# Substitutions in a nanobody against phosphoserine phosphatase 1

The target, phosphoserine phosphatase 1: MKYLILVRHAKSDWGNPSLRDFDRPLNERGKKDAPEMAGRLKSKKIKIDGIYTSAAKRAAKTAKAFAETMDIKNKHFHFKEDLYLASPEIFQEVITDADNDYETIALFSHNEGITYFANRLTNVRIDNIPTCGVFAVKINCDRWKDFEKAEKEFWFFDYPKNVTTAS

The starting nanobody, numbered sequentially rather than by an antibody scheme: EVQLVESGGGLVQPGGSLRLSCAASGFTFSRSLMYWVRQAPGKGLEWVSEIYGGGGITKYPDSVKGRFTISRDNAKNTLYLQMNSLRPEDTAVYYCAKLNLSRYGVYGDYRGQGTLVTVSS

This is the structural model for those sequences.
């Protein structure tokens, strides 16, 4: 059994129009939300074996906050250029190439591709993954290269303003 | 070895147009985030456009939005910048750029030698 966690980067700052999009940082809400959402995963006893993140600043900083909160070492933290503004097809490629020693992986990326990809995985349909939203599925396979054809089961969906899980 | 070679710069009148090209080699161009930066005389580097490897998504700062268009030809490993409605403040050396990225982080950018664009009446 493999476990996939999809995370949209936390809320970003639009205040400096001179920055290229790749370099846009988290805003104050995003800096707060990222460790909070990571803390919710930790409280559920979820262990992440490997992180694959877009190298864009807002995604990388979100992933770093999760890694710090969940005590994930740098050797399990991977930048993937392809995850910057990735299409659903790119998500599938990154997942199928993931390290088989990892049982649970988390991918950090951007809308709208992350929402479109999440909606392809199970019968669960969501309108939008909000910033720092976490969409998770269970994959009935032994190897990540078998991901595409494997049976998939919805696990959970959580996000910063979700009052049901905020306590 | 990553190589980026810019061309197409020159002297142009205000309101004119110019198309820059960047020949790329030594990496998987079709999957790479590519961008243009410029350096005006006595100024720092300014980002002017980016395009991701899938080819569909482009970004621009307000200073050039609507006037500049980035594009790529993945079959020819070539990046383009179409510059229209040029102004004297667009005068700069223009560089084609690619992230120097490993699995452990971003270590700056690869840039070519640049191509000079002069907008003068």
């Amino acid at each position: 059994m493999k476990y996939l966690i999809l995370v949209r980067h936390a809320k970003s700052d639009w205040g400096n129009p001179s920055l290229r999009d790749f370099d846009r940082p988290l805003n104050e809400r995003g800096k707060k939300d990222a460790p909070e959402m990571a803390g919710r995963l930790k409280s559920k006893k979820i262990k992440i074996d490997g992180i694959y993140t877009s190298a864009a600043k807002r995604a990388a900083k979100t992933a770093k906050a999760f890694a710090e909160t969940m005590d994930i070492k740098n050797k399990h933290f991977h930048f993937k250029e392809d995850l910057y503004l990735a299409s659903p097809e790119i998500f599938q490629e990154v997942i199928t190439d993931a390290d088989n020693d990892y049982e649970t992986i988390a991918l950090f990326s951007h809308n709208e591709g992350i929402t479109y990809f999440a909606n392809r995985l199970t019968n669960v349909r969501i309108d939008n993954i909000p910033t720092c939203g976490v969409f998770a599925v269970k994959i009935n396979c032994d190897r990540w290269k078998d991901f595409e054809k494997a049976e998939k089961e919805f696990w959970f969906f959580d996000y910063p303003k979700n009052v049901t899980t905020a306590s | 070895e990553v190589q980026l070679v810019e061309s197409g710069g020159g002297l142009v009148q205000p309101g004119g147009s110019l198309r820059l090209s960047c020949a790329a080699s030594g990496f998987t161009f079709s999957r790479s985030l590519m961008y243009w930066v410029r350096q005006a005389p006595g100024k720092g580097l300014e980002w002017v456009s980016e395009i991701y490897g899938g080819g569909g998504i482009t970004k621009y700062p307000d200073s050039v939005k609507g006037r500049f268009t980035i594009s790529r030809d993945n079959a020819k490993n070539t990046l383009y910048l179409q510059m229209n409605s040029l102004r004297p403040e667009d005068t700069a050396v223009y560089y084609c750029a690619k992230l120097n990225l490993s699995r452990y982080g971003v270590y700056g950018d690869y840039r070519g030698q640049g191509t000079l664009v002069t907008v003068s009446s």

Every structure and outcome here is a computed prediction, not a laboratory measurement.

## Trial 1

What would you expect E50→Y/L99→W to do to the strength of binding, if anything?

Result: Weaken it, the model predicts. In the starting design, our first parent, binder E50 hydrogen-bonds to target Y84, and binder L99 rests against target F22. Two aromatic replacements may crowd these sites, but the variant cannot be placed reliably enough to tell.

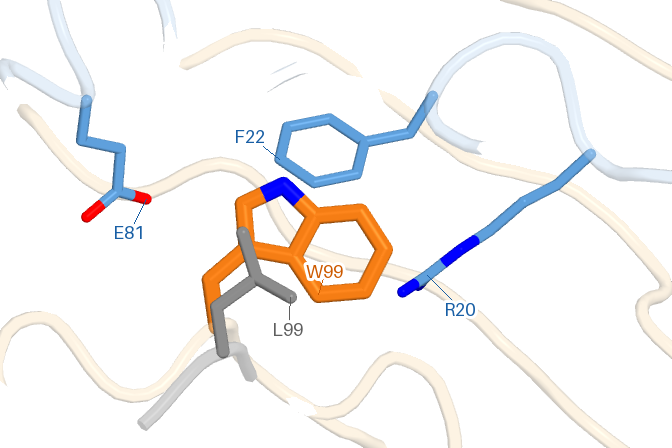
L99→W, laid onto the parent's pose near target R20, F22 and E81, with the old side chain gray, the new one orange and target residues blue. Dashes in these pictures mark polar contacts in a single prediction; a bond that most other predictions lack is treated as absent in the text.

## Trial 2

Does R31→K/L99→Y/R103→P favour binding or disfavour it?

Result: Disfavours it, by prediction. The parent's R31 forms salt bridges with target D82 and E93, and its R103 makes a backbone hydrogen bond with target F79. Proline could disturb that backbone pairing, and tyrosine could crowd target F22, though the variant's position is too uncertain to show either.

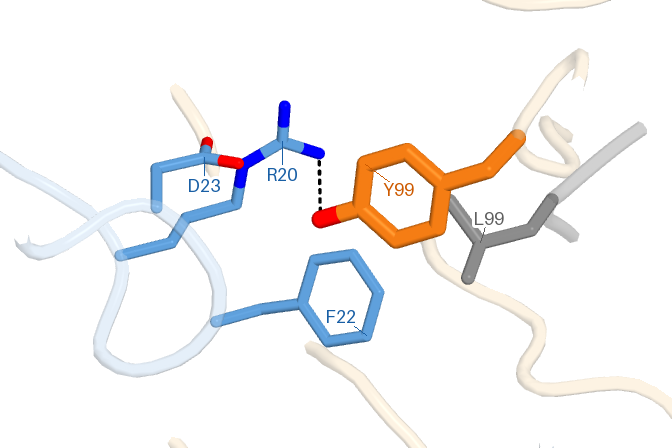
L99→Y beside target R20, F22 and D23.

## Trial 3

Does G54→R/L99→N disrupt the binder's association with the target?

Result: No, predicted association is greatly promoted, and this variant becomes the parent. Where glycine had no lasting contact, binder R54 in CDR2 forms salt bridges with target D82 and E93. In CDR3, N99 keeps leucine's contact with target F22 and adds hydrogen bonds to target R20 and E81.

Binder V106 also meets target F22, although some contacts go, including binder K98's salt bridge to target E81. A positive charge plausibly suits the acidic patch, and a small amide the polar surroundings of the ring, but their contributions cannot be separated.

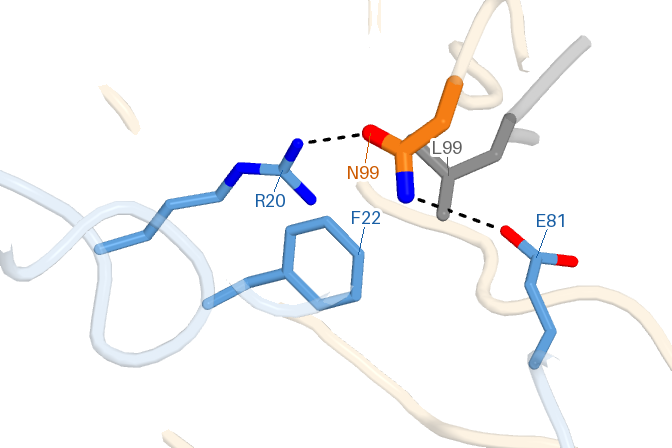
L99→N among target R20, F22 and E81.

## Trial 4

What verdict describes the predicted binding consequence of Y52→W/S102→D/R103→D?

Result: Decline. Binder Y52 lies against target Y84 and L85, whereas tryptophan only grazes the surface. Binder position 103 loses a hydrogen bond to the backbone of target N74, and both aspartates merely brush target F79. Adding negative charge near an acidic stretch of the target may also cost something.

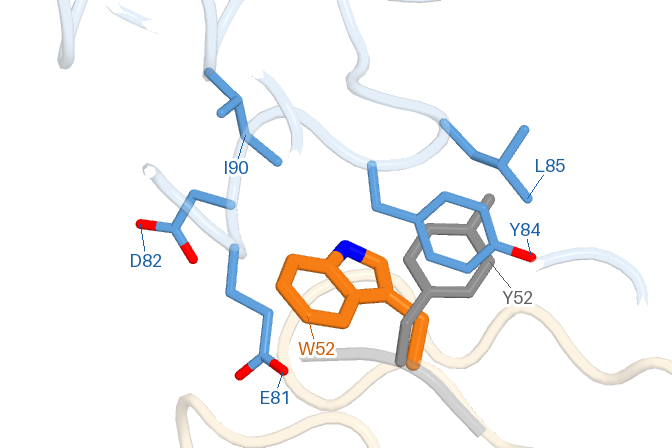
Y52→W near target D82, Y84, L85 and I90.

## Trial 5

Can you predict the consequence of L33→A/Y52→Q/Y107→T for target engagement?

Result: Stronger engagement is predicted, and all three substitutions carry forward. Binder Q52 trades aromatic packing for a hydrogen bond to the backbone of target Y84. In CDR1, A33 still touches target Y84 but gives up target F22, while binder position 107 has no stable contact before or after. The new hydrogen bond may help, though binder N99 loses one to target E81.

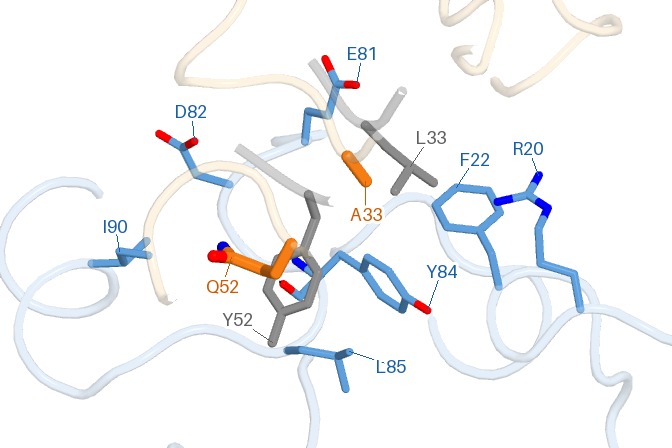
Y52→Q and L33→A with target F22, Y84, L85 and their neighbours.

## Trial 6

How would you expect R54→L/L101→S/R103→N to affect binding strength, if at all?

Result: It weakens sharply in the prediction, leaving no dependable pose. Leucine cannot reproduce binder R54's salt bridges to target D82 and E93. Serine offers little of the surface that binder L101 lays against target A55, F79 and E81. Either loss could matter.

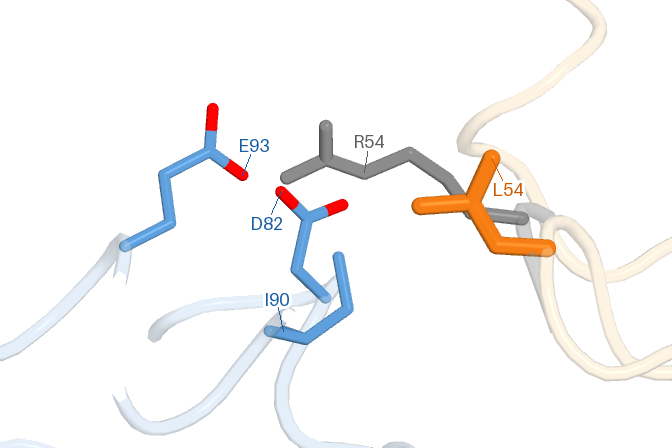
R54→L beside target D82, I90 and E93.

## Trial 7

Is binding favoured or disfavoured by N99→Y/V106→T/G108→V?

Result: Strongly disfavoured, according to the model, which finds no convincing placement. The parent's N99 and V106 both touch target F22, while its G108 makes no regular contact. Enlarging one partner of that ring and making the other more polar may spoil the fit.

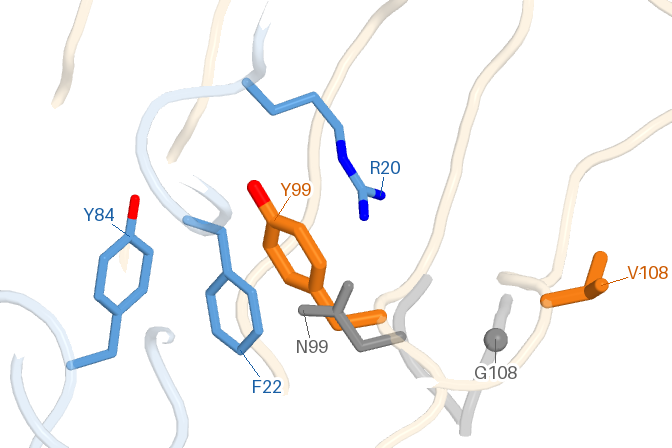
N99→Y and G108→V with target R20, F22 and Y84.

## Trial 8

Does N99→Q/L101→Y/Y104→P disrupt association?

Result: Yes, predicted association is severely disrupted. Glutamine keeps binder N99's amide but may overshoot its partner, target R20. Tyrosine may fit poorly where binder L101 meets target A55, and proline could reshape CDR3. These remain guesses, because the variant has no trustworthy pose.

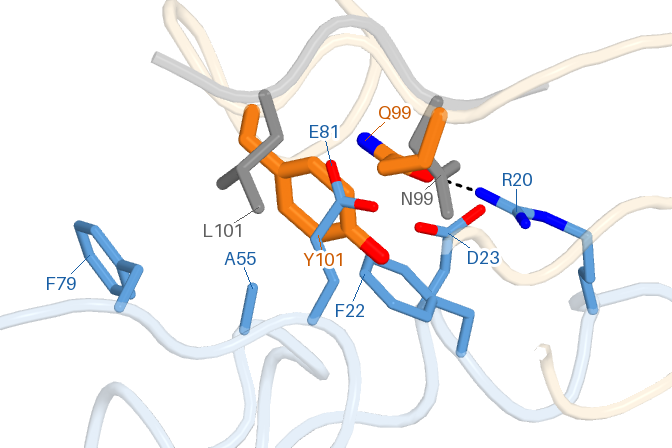
L101→Y and N99→Q near target R20, F22, A55, F79 and E81.

## Trial 9

What change in predicted binding follows A33→L/S102→T/R103→F?

Result: None, or nearly none, so the parent stays. Binder L33 adds contacts with target F22 and E81, and binder F103 settles against target N74 and K75. Meanwhile, binder L101 loses target A55 and E81. The gains and losses may cancel, and alanine does not appear essential at binder position 33.

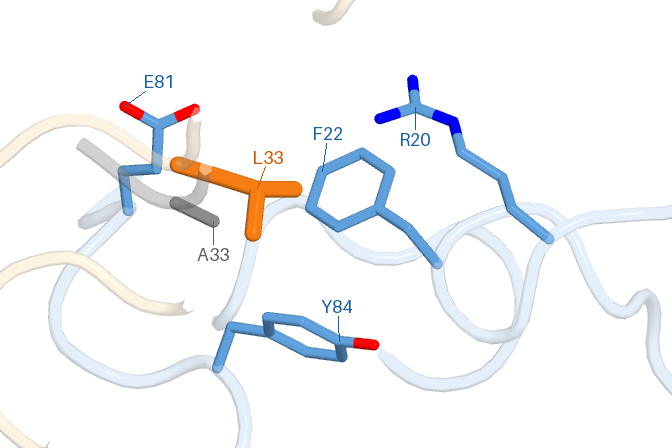
A33→L among target R20, F22, E81 and Y84.

## Trial 10

What do you predict for target engagement after R31→F/G105→L?

Result: Much weaker engagement is expected. This parent's R31 leans on target D82, and its G105 skims target F79. A nonpolar ring may suit the acidic site poorly, or CDR3 may need glycine's flexibility. With no reliable model of the complex, the cause stays open.

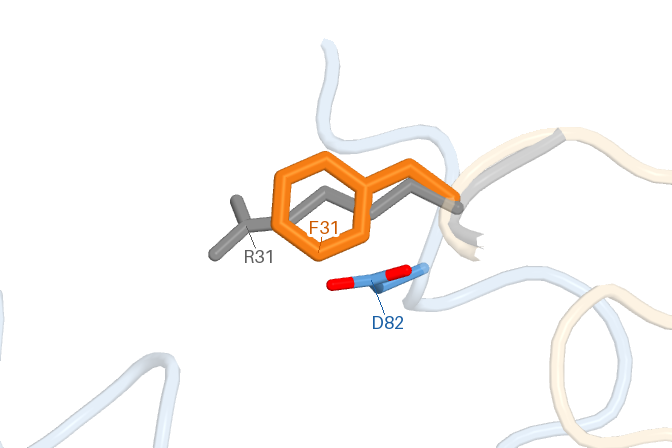
R31→F, laid onto the parent's pose beside target D82.

## Trial 11

What, if anything, should R31→N/Y104→F do to the strength of binding?

Result: Probably nothing, as the prediction is about level, and the parent is kept. Binder N31 touches target D82 as arginine does, and binder position 104 still only brushes target F79. In this parent, position 31 apparently manages without a positive charge.

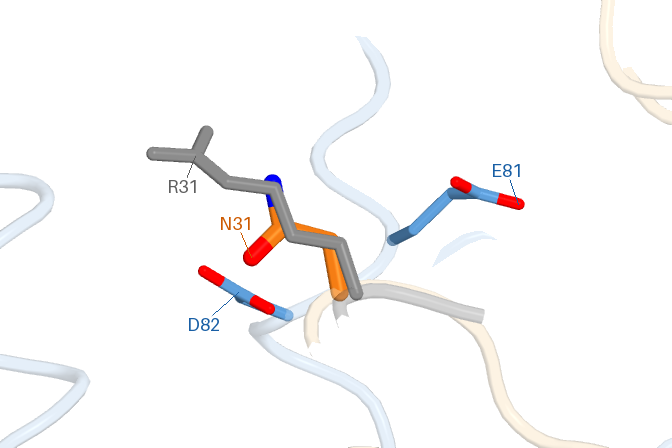
R31→N beside target E81 and D82.

## Trial 12

Does R54→T/R103→L/Y104→W work for binding or against it?

Result: Against it, as computed. Binder T54 loses arginine's salt bridges to target D82 and E93, along with its packing against target I90. The other two positions remain marginal contacts. Losing arginine's reach and charge at 54 is the likeliest cause, even though binder K98 regains its salt bridge to target E81.

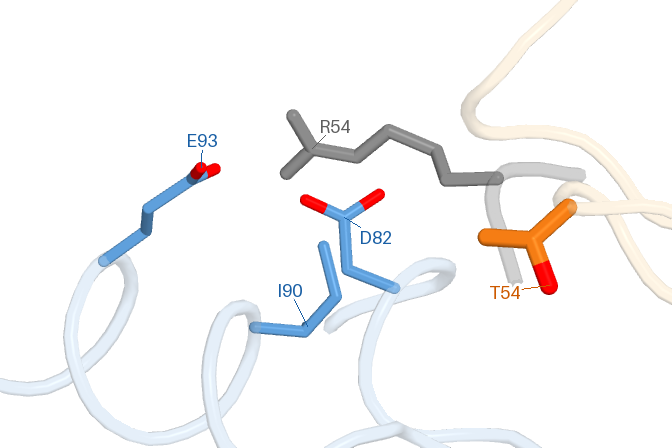
R54→T with target D82, I90 and E93.

## Trial 13

Is association disrupted by Y35→P/R103→F?

Result: Yes, and badly, in the prediction. Binder P35 still touches target R20, but binder E50 loses its hydrogen bond to target Y84. Since R103→F is tolerated in the combination of trial 9, suspicion falls on proline, which lacks a backbone hydrogen-bond donor and may distort the nanobody's strand.

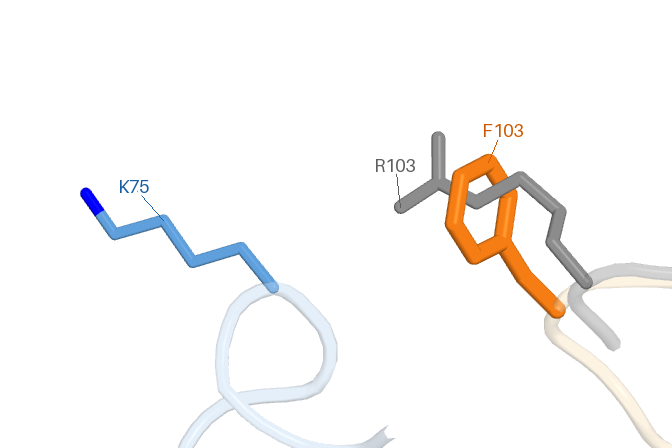
R103→F near target K75.

## Trial 14

Which verdict sums up the modelled binding consequence of G55→T/N100→K/S102→T?

Result: Improvement, and this variant becomes the parent. Binder T55 lies against target A86 and S87, where glycine had no persistent contact, and binder Q52 gains packing against target Y84. Binder K100 has no steady partner, and binder T102 only grazes target F79. The wider CDR2 contact is a plausible explanation, though it is not tested alone.

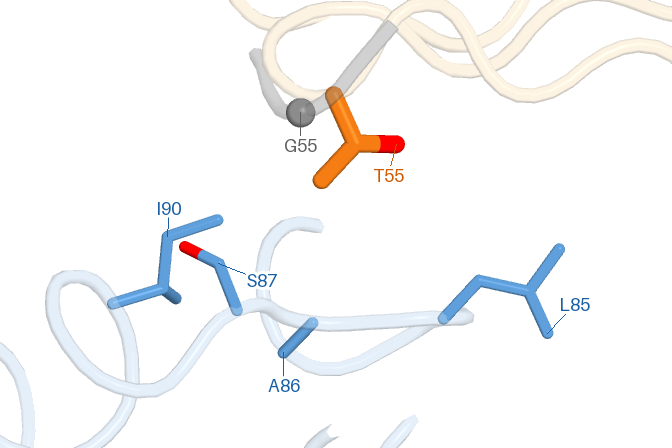
G55→T near target L85, A86, S87 and I90.

## Trial 15

How do you predict target engagement responds to T55→N/T102→S/G105→Q?

Result: Computed engagement is far weaker. Binder N55 exchanges packing against target A86 and S87 for a hydrogen bond to the backbone of target L85. The parent's salt bridge from E50 to target R20 disappears, as does its Q52 packing against target Y84. Binder positions 102 and 105 remain peripheral, but losing glycine could matter, as in trial 10.

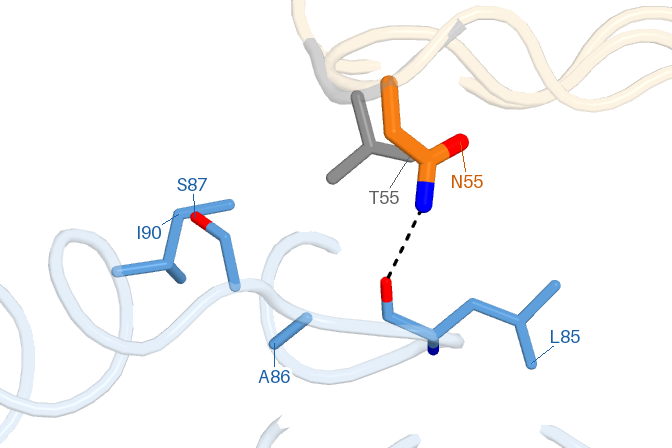
T55→N near target L85, A86, S87 and I90.

## Trial 16

What effect on binding strength, if any, would you expect from T55→R/G56→N/N99→F?

Result: A large predicted weakening. Binder R55 keeps threonine's packing and adds hydrogen bonds to the target backbone, while binder N56 finds no stable partner. However, binder F99 cannot make asparagine's hydrogen bond to target R20, and binder E50 loses its salt bridge to that same arginine. These losses may outweigh the contacts gained.

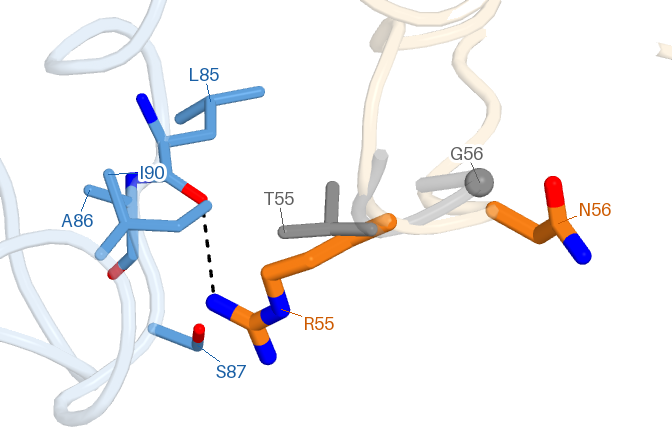
T55→R and G56→N with target L85, A86, S87 and I90.

## Trial 17

Would R31→K/A33→K/L101→W favour binding or disfavour it?

Result: Disfavour it heavily, the model suggests. Binder K31 lacks the salt bridges to target D82 and E93 that arginine makes in this parent. Binder K33 brings a positive charge close to target R20, which loses its bonds to binder E50 and N99. Repulsion is a reasonable suspect, although binder W101, still touching target A55 and E81, also adds bulk.

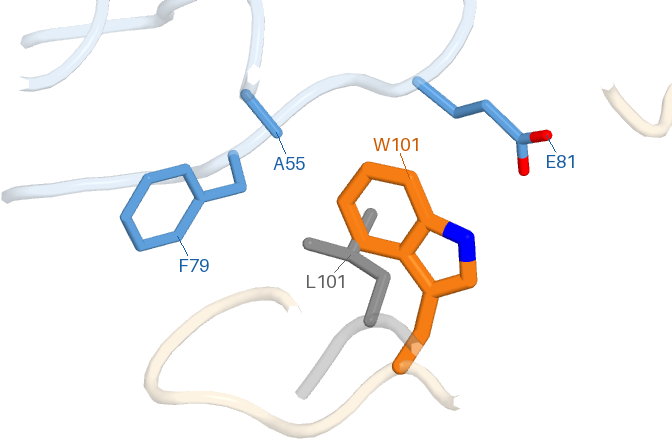
L101→W beside target A55, F79 and E81.

## The best design and what the predictions favour

The best design comes from trial 14 and is predicted to bind far better than the start. It carries L33→A/Y52→Q/G54→R/G55→T/L99→N/N100→K/S102→T/Y107→T.

Its sequence: EVQLVESGGGLVQPGGSLRLSCAASGFTFSRSAMYWVRQAPGKGLEWVSEIQGRTGITKYPDSVKGRFTISRDNAKNTLYLQMNSLRPEDTAVYYCAKNKLTRYGVTGDYRGQGTLVTVSS

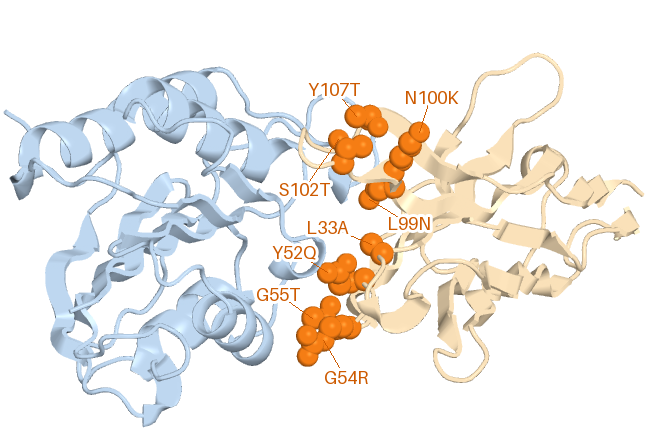
The whole final complex, with the target pale blue, the binder pale orange and side chains that differ from the start as orange spheres.

Every trial combines substitutions, so preferences at single positions are inferences. For the acidic patch at target D82 and E93, the predictions favour a long, positive side chain: arginine at binder position 54. Binder R31 shares that patch, though asparagine is tolerated there in an earlier parent.

Along target Y84 to S87, they favour close packing with a few hydrogen bonds, supplied by binder E50, Q52, T55 and I57, with alanine or leucine at 33. Around target R20 and F22, they favour a small amide at binder position 99, supported by binder Y35, W47 and V106. Leucine at binder position 101 suits the surface formed by target A55, F79 and E81, while binder positions 102 to 104 accept some variation.

On the binder, the predictions argue against aromatic or longer side chains at 99, a positive charge at 33, proline at 35, and giving up R54, L101 or G105. Extra contacts elsewhere seem a poor trade for the polar bonds to target R20, D82 and E93.